# Changing a minibinder's side chains against a glyoxalase-like protein

The target is a glyoxalase-like domain-containing protein from Actinomycetes.

Target sequence: MSEDQTRPVPADESRVRIGGVVIDANDLDLLTGFWSALLGRPVTRREPEWVSLGPDLALQLVPERRTVKNRIHLDLVADDLERASARAARLGASPVGPLHEDLWQVWQDPEGNEFCLCRS

Starting binder sequence: SLEMLREIAEQALEAGKSIDVEAEGEDYYVQYMPYAAEDDPDEIDALIIIFLGKTQFIFILEDGELEFLFAN

The two are predicted to dock like this:
Amino acid sequence: MSEDQTRPVPADESRVRIGGVVIDANDLDLLTGFWSALLGRPVTRREPEWVSLGPDLALQLVPERRTVKNRIHLDLVADDLERASARAARLGASPVGPLHEDLWQVWQDPEGNEFCLCRS
Amino acid sequence: SLEMLREIAEQALEAGKSIDVEAEGEDYYVQYMPYAAEDDPDEIDALIIIFLGKTQFIFILEDGELEFLFAN
Repeated sequence: MSEDQTRPVPADESRVRIGGVVIDANDLDLLTGFWSALLGRPVTRREPEWVSLGPDLALQLVPERRTVKNRIHLDLVADDLERASARAARLGASPVGPLHEDLWQVWQDPEGNEFCLCRS
Repeated sequence: SLEMLREIAEQALEAGKSIDVEAEGEDYYVQYMPYAAEDDPDEIDALIIIFLGKTQFIFILEDGELEFLFAN
């Protein structure tokens, strides 16, 4: 028996893993356009209340408007932060606060969902 | 005014860096984010964000022209 087989600890049958992220949208077409363009990801599945942008990101149509700050956000890594920031602004994102330590900045998508743009 | 905000953005562009500006009794922080222009790598484009408290005013420098994009 060897502890160094480099495999993870055998899964507890109660363990879970992150399968993906779902972004709630009031205007599904608007946010699909934004996130698809920002990430360079194609729509891989489209339904009246659901859009997939690859295997691990999706948008879901919801009636509830956001009324409080989100407590979870995406950290997005940009190869060129300045260029990515300009592109985000033209796509309809808004900065929330200033650039921190020349490394990362909080942004909101067109519906106010926060994300960070981070220098690689 | 938009004219005043444009002048503030131009100060950051001339300085080539992020700056603090006082104007009309208010303190503005100006974030300067330059990047190489797509059409000409020797030309600089930029995103310029002016912060006044929680309000932001966004300008873009492209093709030598400073454009106001929106306030947030």

All structures and binding changes described here are computed predictions, not measurements.

## 1. E24D/F70K

In the starting binder, E24 sits in a loop with no lasting target contact, while F70 on strand 5 rests against target S94. The E24D/F70K change seems to help predicted binding, and this candidate becomes the current lead.

D24 stays out of contact, but K70 hydrogen bonds to target S94 and the backbone of G92 and A93. Lysine probably suits this loop because it can donate hydrogen bonds to exposed oxygens, which phenylalanine cannot.

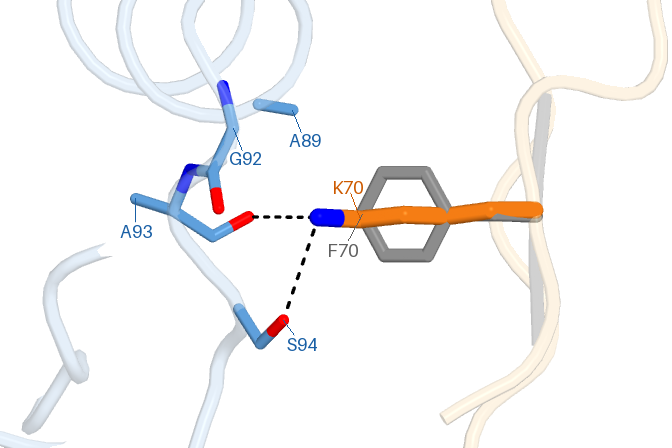
F70K beside target A89, G92, A93 and S94, with the old side chain gray, the new one orange and target residues blue. Only one of the repeated predictions is pictured each time, with dashes for its possible hydrogen bonds; the discussion ignores those that don't recur across predictions.

## 2. A36Q/L69Q

Binder A36 on strand 2 hydrogen bonds through its backbone to target R83, and L69 on strand 5 lies against target A89 and R90. Carrying A36Q/L69Q, the modelled complex appears far less stable than the current lead.

No reliable binding arrangement emerges. A polar glutamine may be a poor partner for the methyl group of target A89, though either change could be responsible.

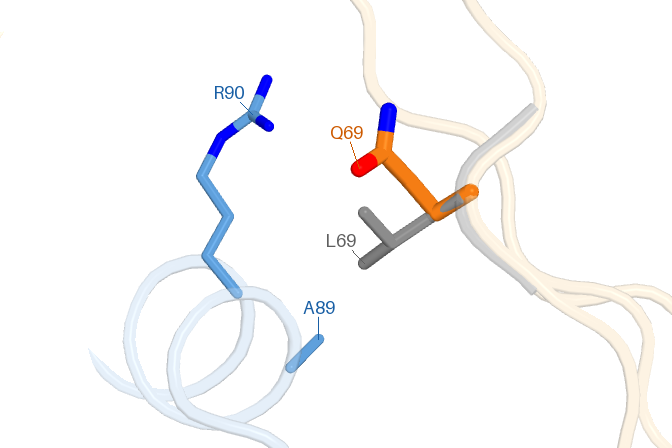
L69Q overlaid on the earlier pose, near target A89 and R90.

## 3. I8M/I44L/Q56N/I58L

Binder I8 in helix 1 and I44 on strand 3 make no lasting target contact. On strand 4, Q56 grazes target P95 and V96, and I58 leans on P95. Introduced together, these changes are a predicted improvement for binding, and all are carried into the new current lead.

N56 rests against target P95 and hydrogen bonds to its backbone, while L58 preserves the contact with that proline. M8 and L44 stay out of contact, and binder M33 loses touch with target L81. The shorter amide at 56 plausibly fits the loop better, but its contribution is not isolated.

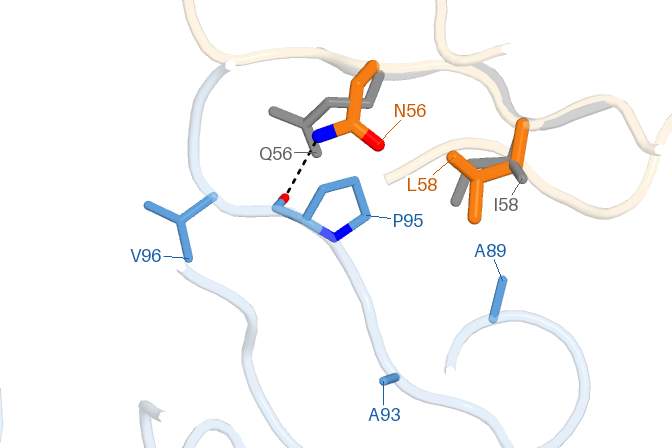
I58L and Q56N near target A89, A93, P95 and V96.

## 4. N56H/L69M

Binder N56 hydrogen bonds to the backbone of target P95, and L69 touches target A89. All told, the N56H/L69M variant is predicted to bind much more weakly than the current lead.

The binder cannot be placed with confidence. A histidine ring may miss the geometry of the asparagine's hydrogen bond, or flexible methionine may pack less well than leucine.

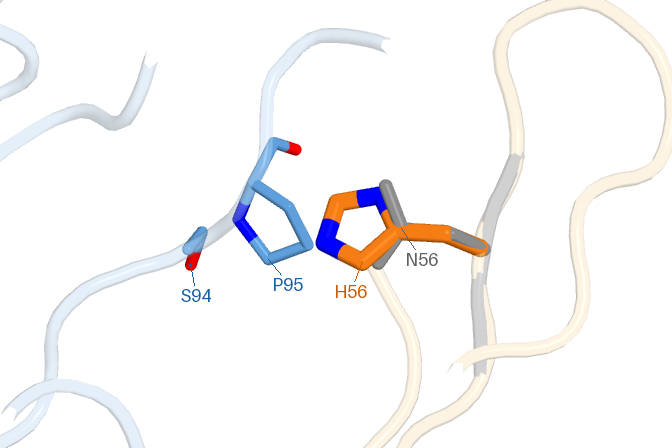
N56H overlaid on the earlier pose, beside target S94 and P95.

## 5. A36L/L69I

The backbone of binder A36 bonds to target R83, while L69 covers target A89. In the prediction, A36L/L69I is probably indistinguishable from the current lead, which stays in place.

L36 keeps the backbone bond, and I69 only brushes target A89 and R90. A bond made by the main chain can survive a side-chain swap, and lighter packing at 69 seems tolerable here.

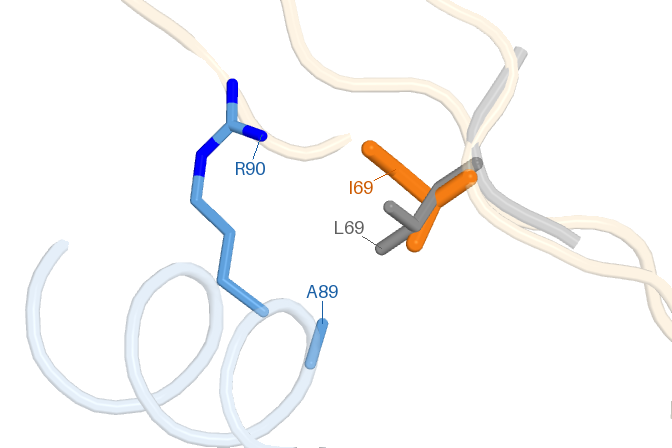
L69I beside target A89 and R90.

## 6. Q31D/Y35E/E67Q/N72Q

On binder strand 2, Q31 hydrogen bonds to target Q105 and the L99 backbone, and Y35 lies across target E82, R83 and A86. On strand 5, E67 forms a salt bridge with target R90, and N72 hydrogen bonds to target S94. Predicted binding after these changes is far worse than that of the current lead.

No dependable complex is found. Shortening residue 31, removing the ring at 35 and neutralizing 67 could each contribute.

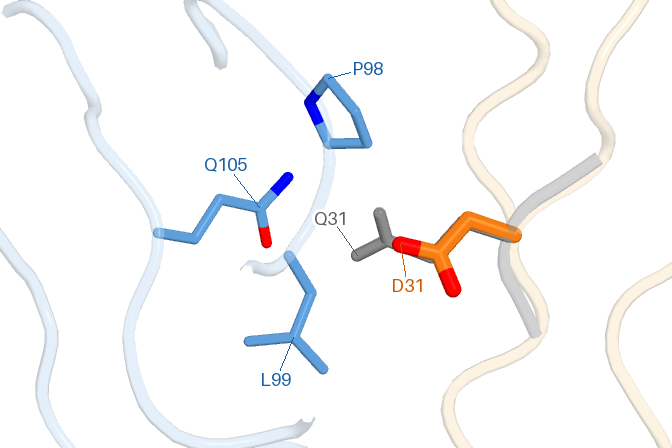
Q31D overlaid on the earlier pose, near target P98, L99 and Q105.

## 7. Y29H/Q31E/Y35Q/N72D

Binder Y29 on strand 2 rests on target P98. Q31 bonds to target L99 and Q105, Y35 covers the target helix, and N72 bonds to target S94. This set of changes seems to hurt predicted binding severely.

The binder's position becomes uncertain. Carboxylates at 31 and 72 cannot donate hydrogen bonds as the amides can, and glutamine at 35 lacks a broad packing face, so there are several plausible causes.

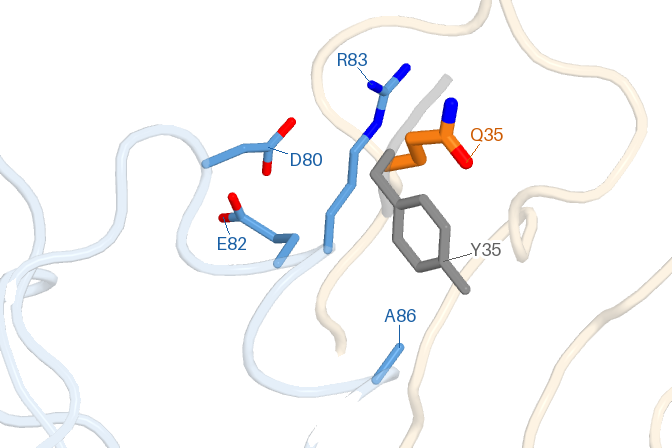
Y35Q near target D80, E82, R83 and A86.

## 8. Q31M/A36V/L47V/E67A

Binder L47 on strand 3 nestles against target S85, A86 and W107. Q31 bonds to target L99 and Q105, A36 to target R83, and E67 pairs with target R90. With these changes, the computed complex appears much less stable than the current lead.

There is no trustworthy pose to inspect. Valine may be too short to fill the space at 47, and methionine cannot reproduce the amide's hydrogen bonds at 31.

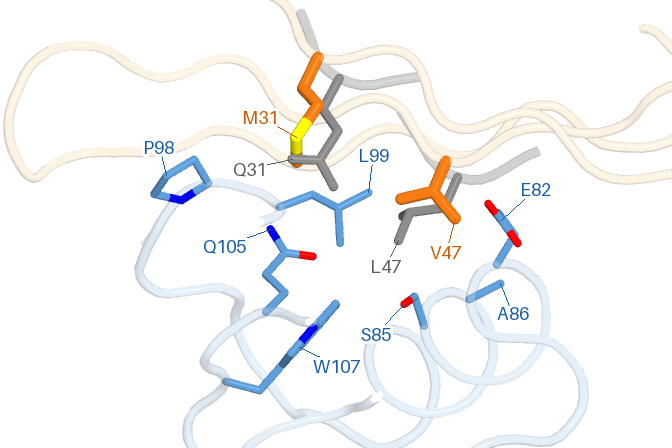
L47V and Q31M with target residues including S85, A86, L99, Q105 and W107.

## 9. F51Y/L58W

Binder F51 on strand 3 lies over target G97 and P98, and L58 meets target P95. Introduced into the current lead, F51Y/L58W is a major setback for predicted binding.

The prediction settles on no convincing arrangement. Both side chains grow, but tryptophan adds far more bulk than tyrosine's hydroxyl does, so crowding near target P95 is a reasonable suspicion.

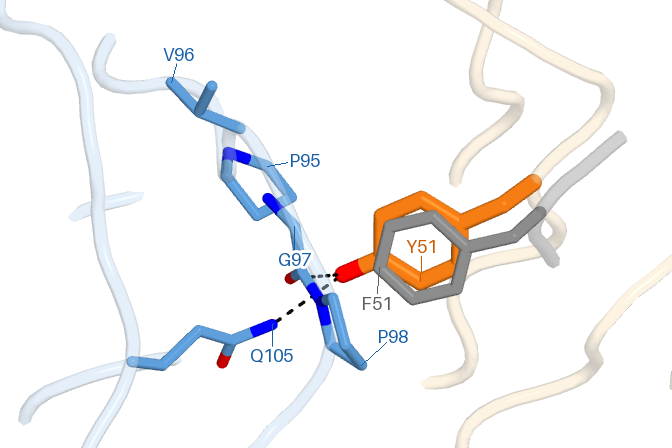
F51Y near target P95, V96, G97, P98 and Q105.

## 10. Y35F/E62R

Binder Y35 covers target E82, R83 and A86, while E62 on strand 4 forms a salt bridge with target R90. Overall, the Y35F/E62R variant is expected to bind far more weakly than the current lead.

Its contacts cannot be read reliably. Arginine at 62 would replace attraction to target R90 with repulsion, a likely cost, although the missing hydroxyl at 35 may also matter.

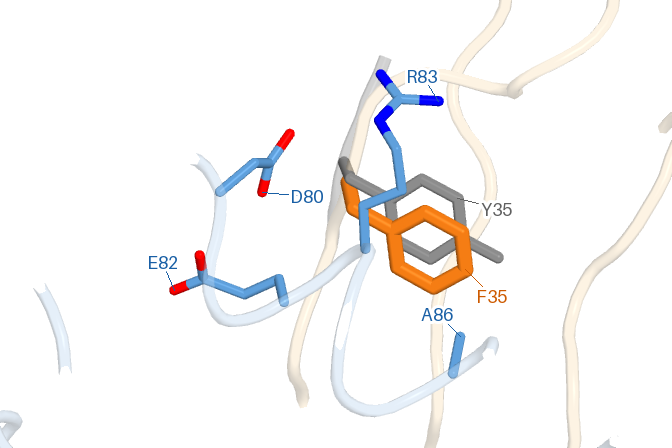
Y35F overlaid on the earlier pose, near target D80, E82, R83 and A86.

## 11. I49V/L58D

Binder I49 on strand 3 touches target P95 and W107, and L58 also touches that proline. I49V/L58D comes out about level with the current lead in predicted binding and is not adopted.

V49 keeps only target P95, and D58 skims target A89, A93 and P95. The salt bridge from binder E67 disappears, as do some contacts of N56 and K70. Fresh packing by binder L47, F51 and I60, on target A89, P95 and A86 respectively, may compensate.

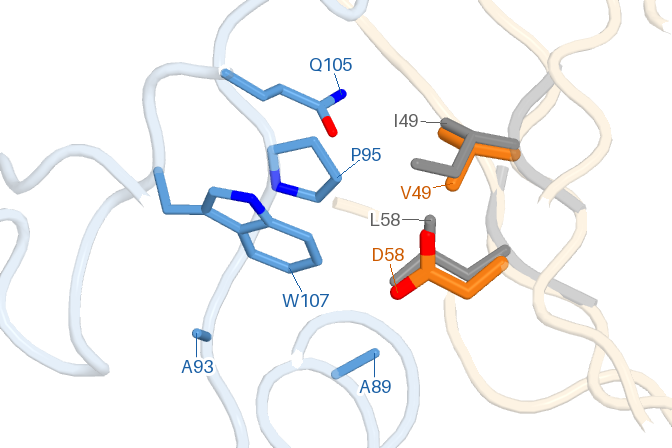
I49V and L58D near target A89, A93, P95, Q105 and W107.

## 12. P34D/F51R/I60K/N72H

Binder P34 on strand 2 grazes target E82, and F51 covers target G97 and P98. I60 on strand 4 leans on target R90, and N72 bonds to target S94. After these changes, modelled binding is much worse than that of the current lead.

The binder docks differently: R51 meets target G92, H72 reaches target D27 and L30, K60 sits near the like charge of target R46, and D34 has no lasting partner. Putting positive charges at hydrophobic positions, one beside target R90, probably disfavors the original fit.

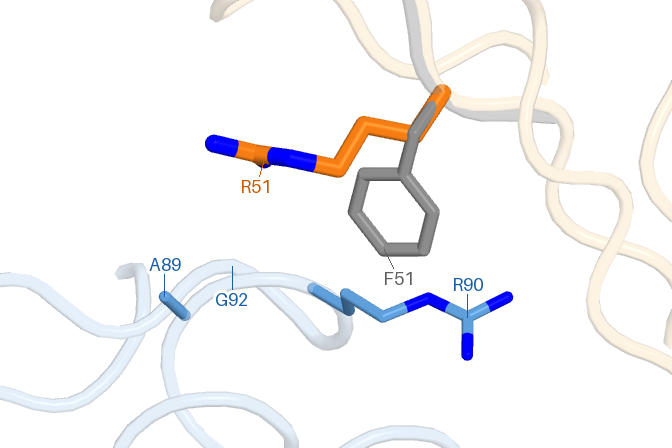
F51R near target A89, R90 and G92, with the old binder overlaid on the new pose.

## 13. S18N/A36P

Binder S18 lies in a loop without steady target contact, and the A36 backbone bonds to target R83. The S18N/A36P change seems to do considerable harm to predicted binding.

N18 remains out of contact, and P36 keeps the bond. Binder Q31, M33 and I49 lose packing on target L99, S85 and W107 respectively, although binder L47 and F51 gain some. Proline's constrained backbone may distort strand 2, but the contacts do not clearly explain so large a loss.

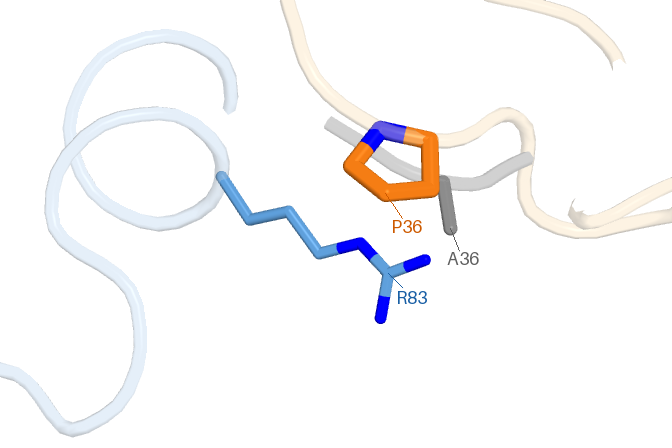
A36P beside target R83.

## 14. L58Q/K70F

Binder L58 rests on target P95, and K70 hydrogen bonds to target G92, A93 and S94. Carrying L58Q/K70F, the predicted complex appears less stable than the current lead.

Q58 makes only glancing contacts, the restored F70 just reaches target S94, and binder N72 loses its hydrogen bond to that serine. Read alongside the first candidate, this supports a role for lysine's hydrogen bonds, though neither comparison changes position 70 alone.

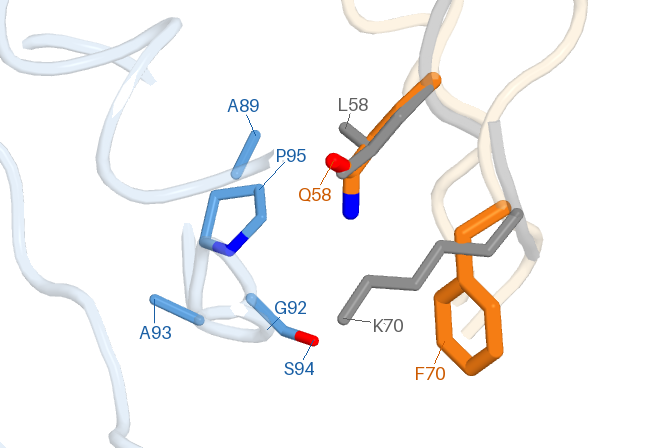
L58Q and K70F near target A89, G92, A93, S94 and P95.

## 15. S1D/R6M/L52H/L58P

Binder S1 at the chain's start, R6 in helix 1 and L52 on strand 3 have no lasting target contacts, whereas L58 touches target P95. Introduced together, these changes are about neutral for predicted binding, and the current lead is retained.

None of the new residues holds a target contact. Binder I60 gains packing on target A86, and K70 loses its bond to target A93. Packing at 58 appears dispensable, consistent with the aspartate in candidate 11.

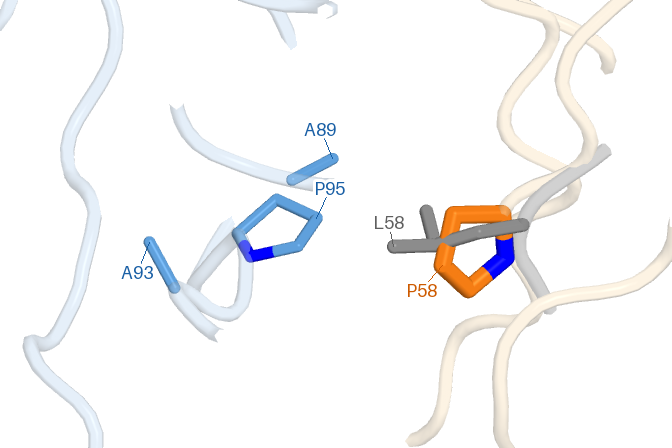
L58P near target A89, A93 and P95.

## 16. Q31L/L69F

Binder Q31 hydrogen bonds to target L99 and Q105, and L69 sits against target A89. All told, the Q31L/L69F variant is computed to bind far more weakly than the current lead.

No clear docking results. Leucine cannot make glutamine's side-chain hydrogen bonds, and phenylalanine may be too large against the target helix. Either could account for the loss.

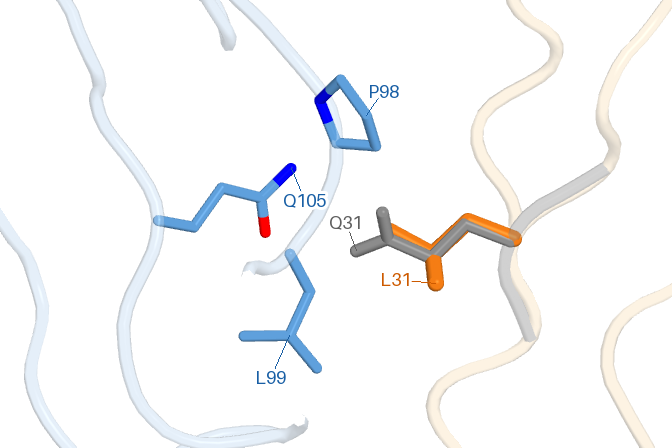
Q31L overlaid on the earlier pose, near target P98, L99 and Q105.

## 17. D20T/Y35F/A36D/F51M

Binder D20 on strand 1 has no steady target partner. Y35 covers target E82, R83 and A86, A36 bonds to target R83, and F51 lies over target G97 and P98. The prediction flags this candidate as probably much looser than the current lead.

F35, D36 and M51 keep their predecessors' contacts, and T20 makes none. However, binder Q31 loses its hydrogen bond and packing with target L99. The cost may therefore arise away from the changed positions, through a shift in the fit.

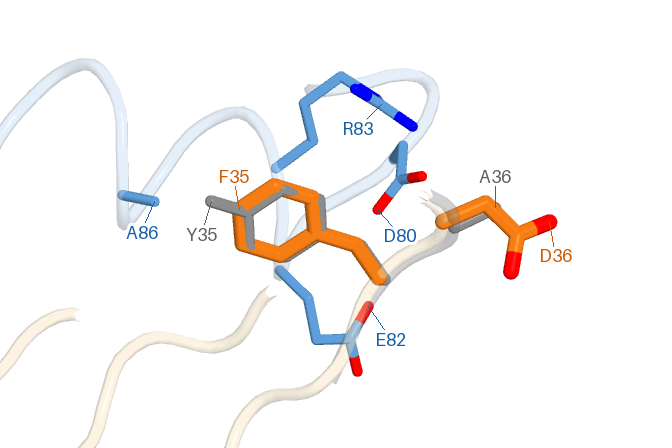
Y35F and A36D near target D80, E82, R83 and A86.

## 18. P34Y/F51Y/N56V/L69V

Binder P34 brushes target E82, F51 covers target G97 and P98, N56 bonds to target P95, and L69 meets target A89. Expected binding after these changes is worse than that of the current lead.

Y51 keeps its packing and hydrogen bonds to target Q105, while binder Q31 loses its own bond to Q105 and its packing on target L99. Binder Y29 leaves target P98, V56 touches target P95 without a hydrogen bond, and Y34 and V69 make only light contact. The new hydroxyl may compete with binder Q31, so an added bond need not be a net gain.

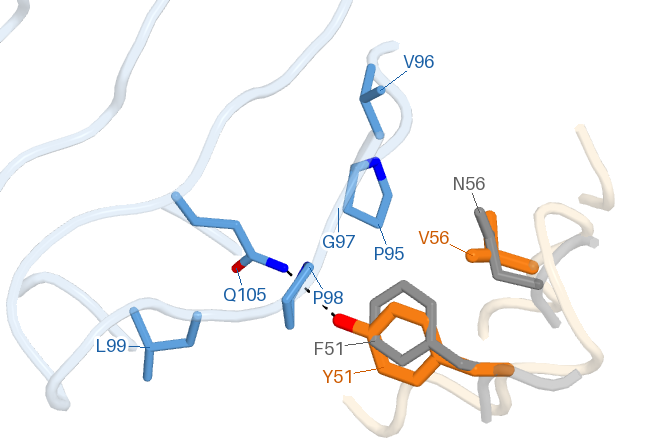
F51Y and N56V along target P95 to L99, with Q105.

## 19. M33L/Y35F/A36P/F51Q

Binder M33 on strand 2 touches target E82 and S85. Y35 and A36 engage the same helix around target R83, and F51 covers target G97 and P98. These changes seem to weaken predicted binding greatly.

F35 and P36 preserve the old contacts, but L33 keeps only target E82, and Q51 has no lasting partner. Binder Y29 and Q31 also detach from target P98 and L99. A weaker hold on that target loop is a plausible cause, though no single change can be blamed.

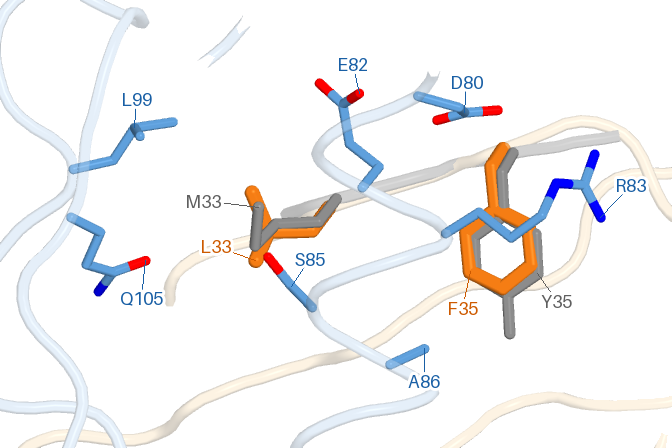
Y35F and M33L with target residues including E82, R83, S85 and A86.

## The resulting design and what this target wants

The best design is candidate 3, which carries I8M/E24D/I44L/Q56N/I58L/F70K. Its interface is modelled with confidence, and its predicted binding is far better than that of the starting binder.

Final binder sequence: SLEMLREMAEQALEAGKSIDVEADGEDYYVQYMPYAAEDDPDELDALIIIFLGKTNFLFILEDGELEFLKAN

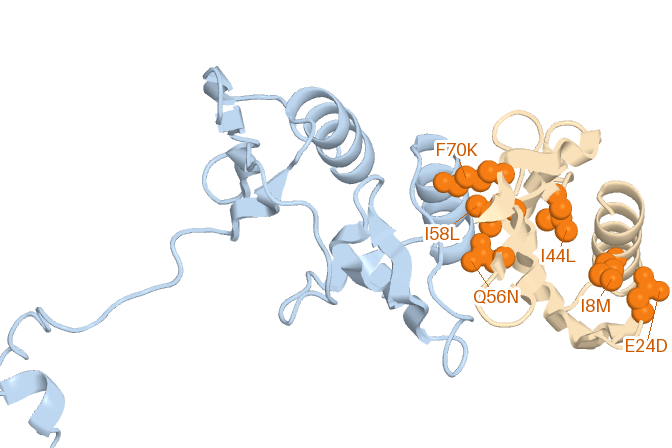
The final complex, with the target pale blue, the binder pale orange and side chains that differ from the start as orange spheres.

The predictions favor a binder sheet that spans the target's helix from E82 to R90 and its loop from G92 to L99. Because every candidate combines changes, the preferences at individual positions remain inferences.

Along the target loop, they favor hydrogen-bonding side chains that reach exposed backbone: binder K70 for target G92 and A93, N56 for target P95, and Q31 for target L99 and nearby Q105. Binder K70 and N72 also bond to target S94. Aromatic Y29 and F51 on the binder cover target P98, while I49 packs against target P95 and W107.

Against the target helix, they favor packing from binder M33, Y35, L47, I60 and L69, a backbone bond from A36, and acidic E62 and E67 beside target R90. The bridge from binder E67 can apparently be lost when packing is gained elsewhere.

Binder position 58 seems fairly forgiving, and A36L/L69I and I49V/L58D are tolerated without gain. The predictions argue against replacing binder Q31, Y35 or F51, since every candidate that does so fares worse. They also suggest avoiding proline at 36, bulky rings at 58 or 69, and positive charges facing target R90.